Interviewer: An aspartate on a loop of the Aca2 repressor, our target, is surrounded by CDR3 residues of a nanobody.

The target sequence is: MTNKELQAIRKLLMLDVSEAAEHIGRVSARSWQYWESGRSAVPDDVEQEMLDLASVRIEMMSAIDKRLADGERPKLRFYNKLDEYLADNPDHNVIGWRLSQSVAALYYTEGHADLI

The starting nanobody is: EVQLVESGGGLVKPGGSLRLSCAASGFILSRRSMAWFRQAPGKEREFVSAIDPDGNTEYADSVKGRFTISRDNAKNSLYLQMNSLRAEDTAVYYCARANPIYSKYRVKNMAYWGQGTLVTVSS

A model of the two together, with the target as the first chain:
Amino acid sequence: MTNKELQAIRKLLMLDVSEAAEHIGRVSARSWQYWESGRSAVPDDVEQEMLDLASVRIEMMSAIDKRLADGERPKLRFYNKLDEYLADNPDHNVIGWRLSQSVAALYYTEGHADLI
Amino acid sequence: EVQLVESGGGLVKPGGSLRLSCAASGFILSRRSMAWFRQAPGKEREFVSAIDPDGNTEYADSVKGRFTISRDNAKNSLYLQMNSLRAEDTAVYYCARANPIYSKYRVKNMAYWGQGTLVTVSS
């Protein structure tokens, strides 16, 4: 995984640098920025985790695609705050919250869903 | 390719001890939340123990004080030390890696599973 590919995936998942550094890299934000700048190579396990999260995002999209195929126009809640997300999804974490925002924004901008 | 291979199951008398191992490949085990689950005949798979990357551990109430989860980073392996074994601990034991979006260790929240190792506690 290149430094540009790492940055591109992080932004697609709507993760802040600090969130990705803490929850995925388990490093400082500065160390994560060294990976994204190309100063340091992206670790293989960080690459694998980012690709696993991209796959989780695809699974979330597939669930929405099934609702669309069934004739539904979904109303997808866009959680502005982590605490609101966790109240509805108590088994989830900050990464789950950001992926939910990423997917909701996608389906709204493509004209398939209303945000609530 | 992510693989998890359990070993160390067998027949043991009540009150005995057994150590389960889970060899991981395709990822760095210490950077993931890892768990042990078990499934007794005719029952649902249930949580046993877990360890997160920071080393925080959790145990089901039924095993707390008797079982100890640990890992060896050099061997990329997860362990379950089982002491004071009881007939009710008889089950297939599974090593699992958690899905990264979840903060709780439930069966539905695991992304990868091993094939399991049988533990039988019998006189």

How do they meet?

Designer: That aspartate is target D91, contacted by binder Y102, S103, K104 and R106. Binder P100 and I101 lie against the neighboring helices, while CDR1 arginines pair with target D45 and E49. Numbering is sequential along each chain, not by an antibody scheme. All structures and binding outcomes here are computed, with no experiment behind them.

Interviewer: What do K104R and V107A do in CDR3?

Designer: Predicted binding is essentially unchanged. R104 adds a salt bridge to target D91, which the lysine already touches, and position 107 has no steady contact either way. The starting design remains the parent, the best so far on which each variant is built.

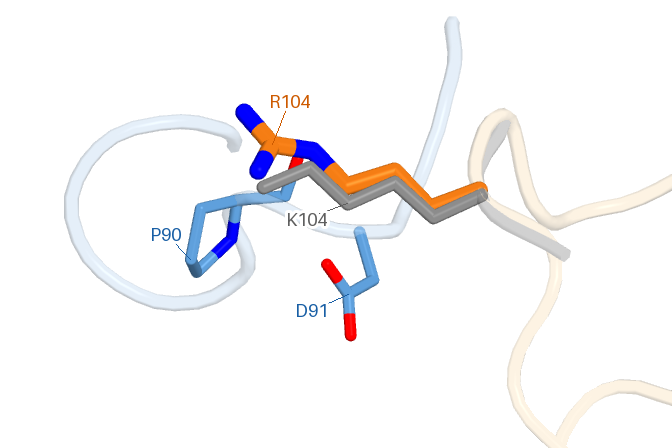
K104R beside target P90 and D91, with the old side chain gray, the new one orange and target residues blue. Throughout, dashed lines are the polar contacts of just the one model drawn; the discussion ignores those that don't recur across predictions.

Interviewer: And A111K, further along CDR3?

Designer: Predicted binding is improved, and this variant becomes the parent. Alanine makes no steady contact, whereas lysine reaches target D52, plausibly helped by their opposite charges. In CDR1, R31 shifts from target D45 to target R26, and R32 gains bonds to target D45 and the I24 backbone.

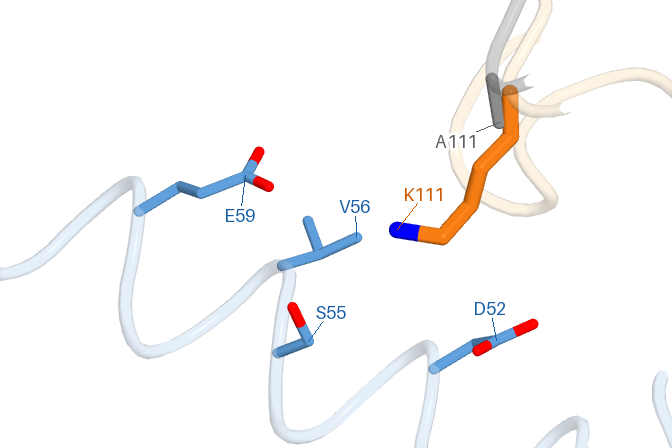
A111K near target D52, S55, V56 and E59.

Interviewer: What about reversing a charge with K108E?

Designer: The variant is level by the score, so the parent stays. K108 only grazes target D91, and glutamate has no lasting contact, suggesting there is little to lose.

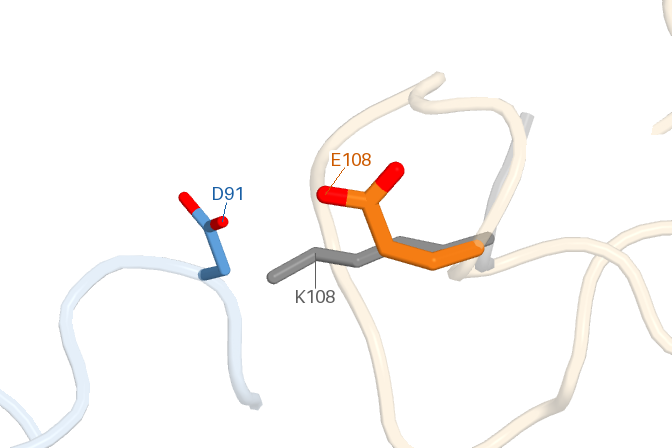
K108E near target D91.

Interviewer: How do N109R and K111W fare?

Designer: Predicted binding is greatly reduced. In the parent, N109 brushes target D91 and K111 rests against target D52, but the variant has no reliable placement. The larger side chains may not fit, though neither can be blamed alone.

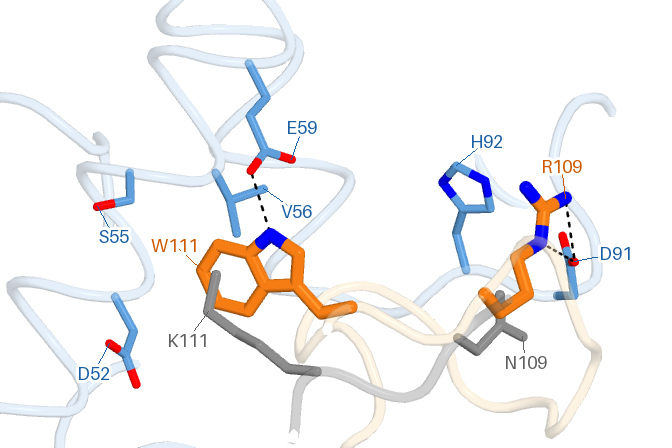
K111W and N109R with target D52, V56, D91 and H92.

Interviewer: What about F27T in CDR1 with P53D in CDR2?

Designer: The pair is computed to be unfavorable. D53 keeps proline's contact with target R26 and adds a salt bridge. However, position 27 loses its faint touch on target D45 and Q48, and binder R97 loses a hydrogen bond to that glutamine. Those losses may outweigh the new bridge.

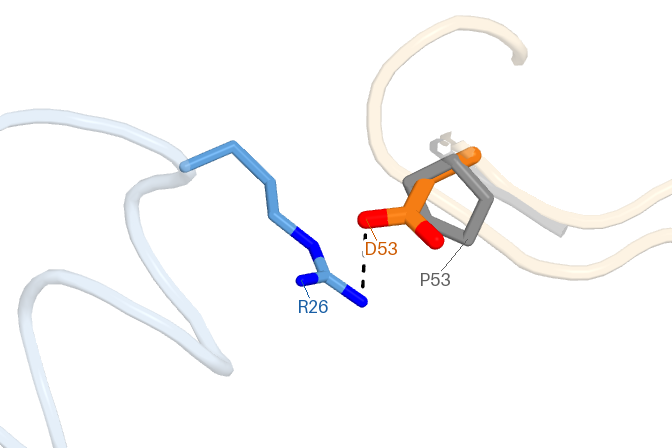
P53D beside target R26.

Interviewer: And S103T with K108Y?

Designer: This variant is inferior by the score. Serine hydrogen-bonds to the backbone of target D91 and H92, while threonine keeps only the D91 bonds. Binder Y102 and R106 stop packing against that aspartate, and position 108 loses its light touch. Threonine's extra methyl may crowd the loop, but its effect is not isolated.

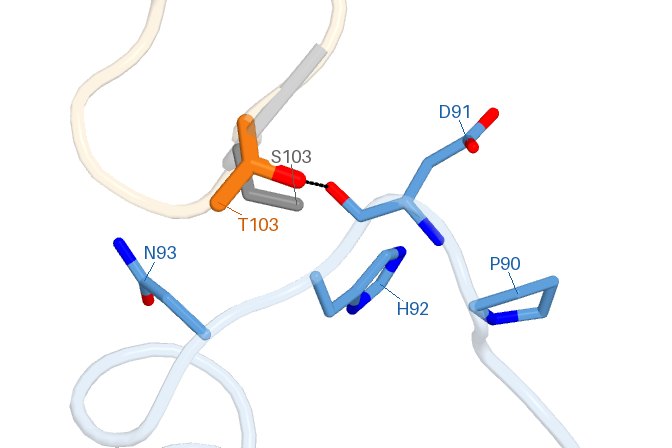
S103T along target P90, D91, H92 and N93.

Interviewer: What does I101D do?

Designer: It reduces predicted binding. Isoleucine lies against target V56, I95 and G96, with a backbone bond to target N93. With aspartate, no dependable pose emerges, probably because burying a charge against this nonpolar patch is costly.

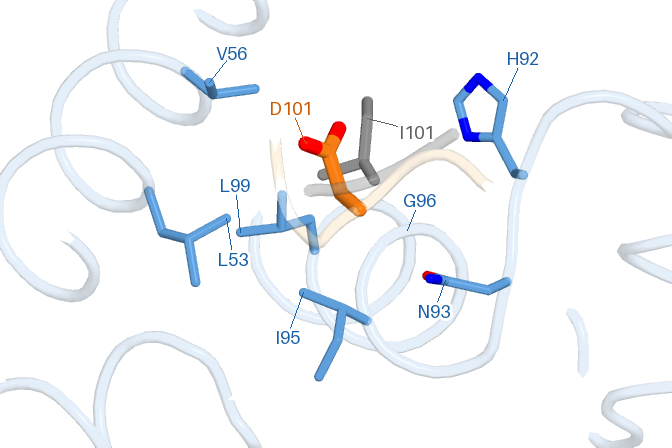
I101D among target L53, V56, N93, I95 and G96.

Interviewer: How about its neighbors, N99L and P100V?

Designer: Together they are computed to be favorable, and both are carried forward. V100 retains proline's contacts with target E49, L53 and N93. Binder L99 skims target E49, D52 and V56, where asparagine skims only V56, and binder I101 loses its packing on that valine. These contacts do not clearly explain the gain.

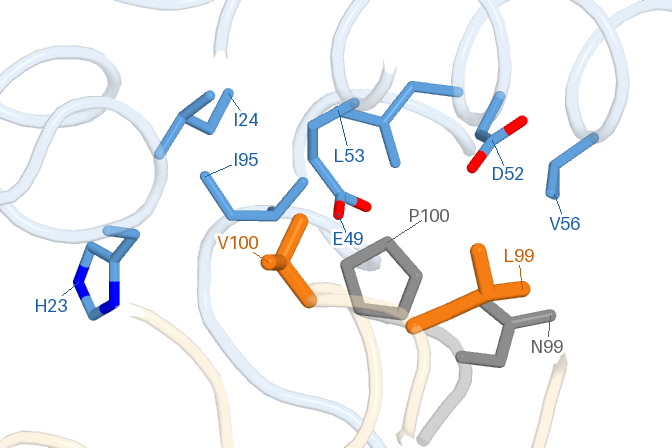
P100V and N99L with target E49, D52, L53 and V56.

Interviewer: What happens with R97L and V100K?

Designer: Predicted binding falls sharply. The parent's R97 forms a salt bridge with target E49, and V100 sits against target L53, but the variant cannot be placed with confidence. Removing a paired charge or putting one beside leucine could each be responsible.

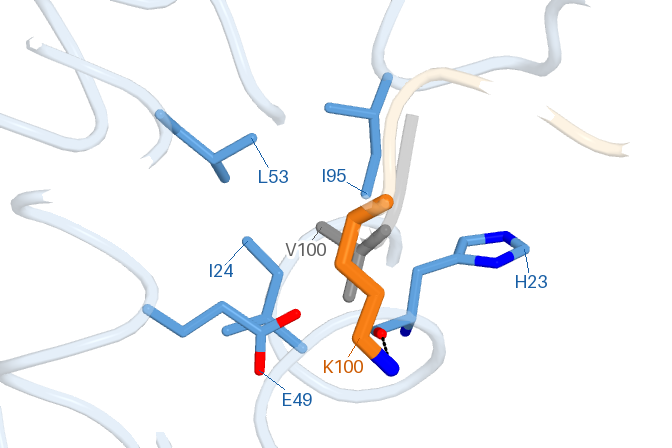
V100K near target H23, E49, L53 and I95.

Interviewer: And I28H in CDR1 with V100Y?

Designer: That variant is far inferior by the score. I28 normally leans on target D45, and V100 on target E49 and L53. The new arrangement is uncertain, so crowding by tyrosine is only a guess, and histidine may contribute.

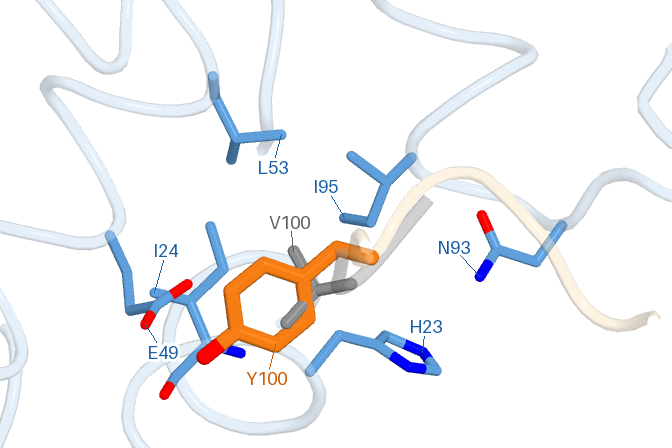
V100Y near target H23, E49, L53 and N93.

Interviewer: What about R97K and A98R, at the base of CDR3?

Designer: Predicted binding is improved, making this the new parent. K97 preserves the salt bridge to target E49, and position 98 still lacks a steady contact. Framework V2 gains target Q48, while V100 loses target E49 and R32 loses a bond to the target D45 backbone. No clear cause stands out.

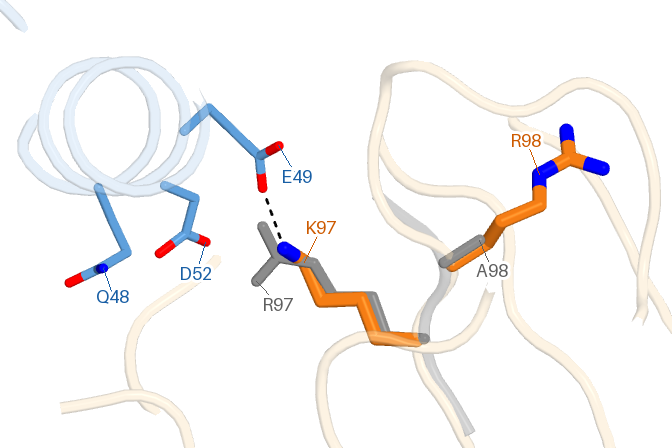
R97K and A98R with target Q48, E49 and D52.

Interviewer: How do R31T and K111N compare?

Designer: They are computed to be unfavorable. T31 still touches target R26, while N111 replaces lysine's packing on target D52 with a hydrogen bond. Both mutations remove positive charge, which may matter against this acidic site.

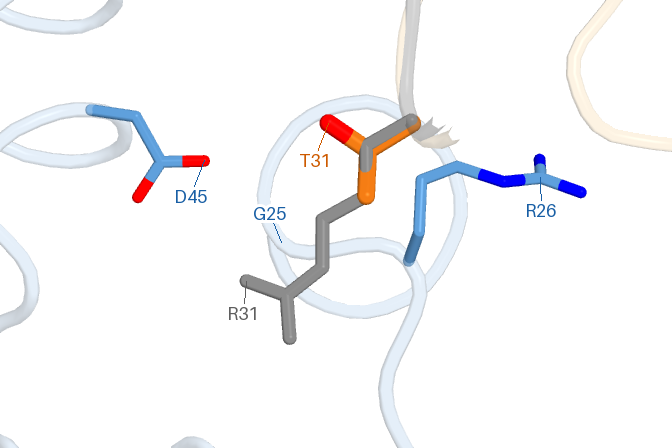
R31T near target G25, R26 and D45.

Interviewer: And G26Q with R31I, both in CDR1?

Designer: Predicted binding stays about the same, and neither is kept. I31 maintains the contact with target R26. Binder Q26 faintly reaches target D44, D45 and Q48, unlike glycine, and F27 settles against target Q48 and E49. More contact brings no evident benefit here.

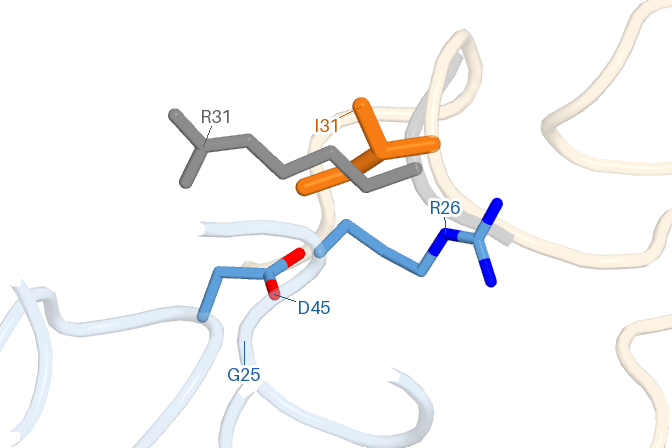
R31I near target G25, R26 and D45.

Interviewer: What do V100T and S103L do?

Designer: Predicted binding is reduced. T100 keeps its backbone bond to target N93 but loses target L53. L103 keeps its main-chain bond to target D91 but trades serine's other hydrogen bonds for packing. Despite new polar contacts elsewhere, binder R106 and K111 also lose packing. Each mutation plausibly mismatches the polarity of its surroundings.

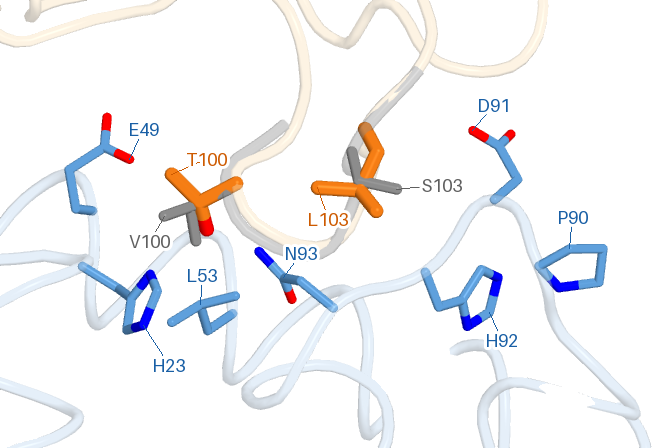
S103L and V100T with target L53, D91, H92 and N93.

Interviewer: What about I101P with Y102R?

Designer: The combination is computed to be strongly unfavorable. In the parent, I101 bonds backbone to backbone with target N93, and Y102 covers target D91 and H92. The variant has no trustworthy pose. Proline's missing amide hydrogen could break that bond, and losing the aromatic ring may add to the cost.

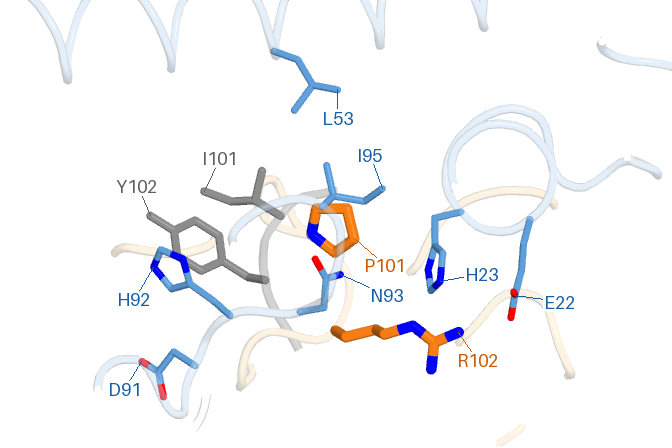
I101P and Y102R laid onto the parent's pose, near target D91, H92, N93 and I95.

Interviewer: And K97R with K111I?

Designer: The variant is inferior by the score. R97 keeps the bridge to target E49 and adds bonds to target Q48 and D52, while I111 still touches that aspartate. The contacts alone do not explain the decline, though isoleucine lacks lysine's complementary charge.

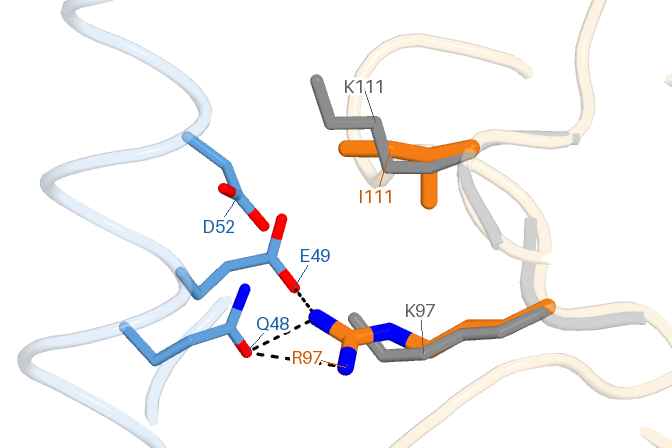
K97R and K111I with target Q48, E49 and D52.

Interviewer: What if K97R comes with Y102H?

Designer: Predicted binding is reduced. Position 97 bridges to target E49 either way, but the smaller H102 keeps target D91 and loses target H92. That loss may matter despite gains by binder V100 and S103, although K97R could also carry a cost.

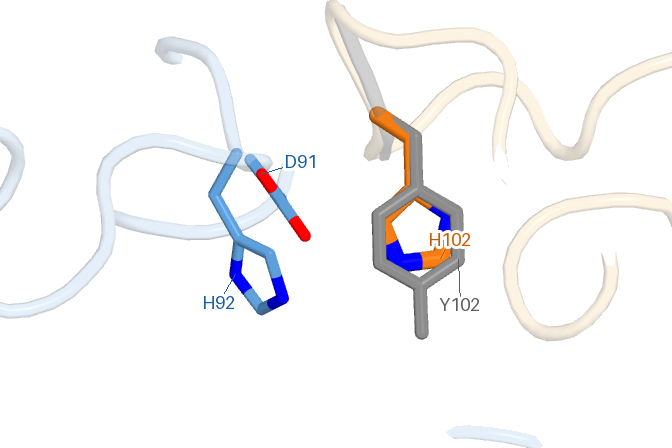
Y102H beside target D91 and H92.

Interviewer: How about L99N with Y102R?

Designer: Predicted binding is greatly reduced. Binder L99 rests on target V56 in this parent, and asparagine hardly reaches it. R102 touches and hydrogen-bonds to target H92 but leaves target D91. New polar contacts apparently cannot replace the packing lost across the two positions.

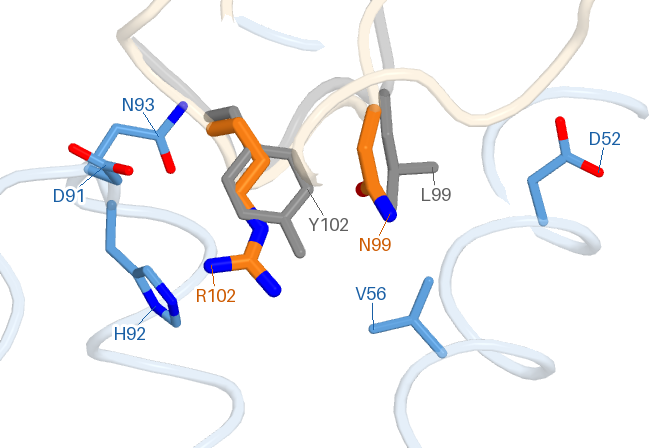
Y102R and L99N with target V56, D91 and H92.

Interviewer: Which design is best overall?

Designer: The one carrying R97K, A98R, N99L, P100V and A111K. It is far superior to the start by the score, with a confidently predicted interface.

Its sequence is: EVQLVESGGGLVKPGGSLRLSCAASGFILSRRSMAWFRQAPGKEREFVSAIDPDGNTEYADSVKGRFTISRDNAKNSLYLQMNSLRAEDTAVYYCAKRLVIYSKYRVKNMKYWGQGTLVTVSS

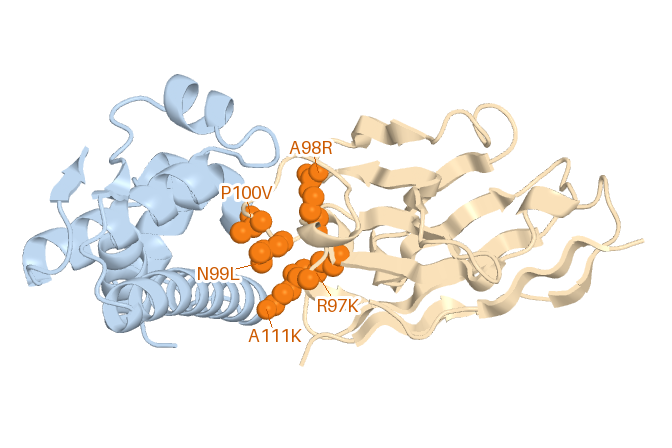
The final complex, with the target pale blue, the binder pale orange and side chains that differ from the start as orange spheres.

Interviewer: So what does this target want from a binder?

Designer: The predictions favor a nonpolar CDR3 stretch, with binder L99 on target V56, V100 on target L53, and I101 on target I95 and G96, held by backbone bonds to target N93. Beside it, they favor tyrosine at 102, spanning target D91 and H92, and a small serine at 103, bonding to their backbone.

Around that core, positive side chains meet the acids: binder R32 with target D45 and E49, K97 with target E49, R106 with target D91, and K111 with target D52. Binder positions 31, 104, 107 and 108 appear more tolerant.

The predictions argue against aspartate at 101. With less certainty, because the mutations come in pairs, they also disfavor proline there, polar or bulky residues at 100, replacing Y102, enlarging S103 and removing the charge at 111. An extra salt bridge is no guarantee of better predicted binding.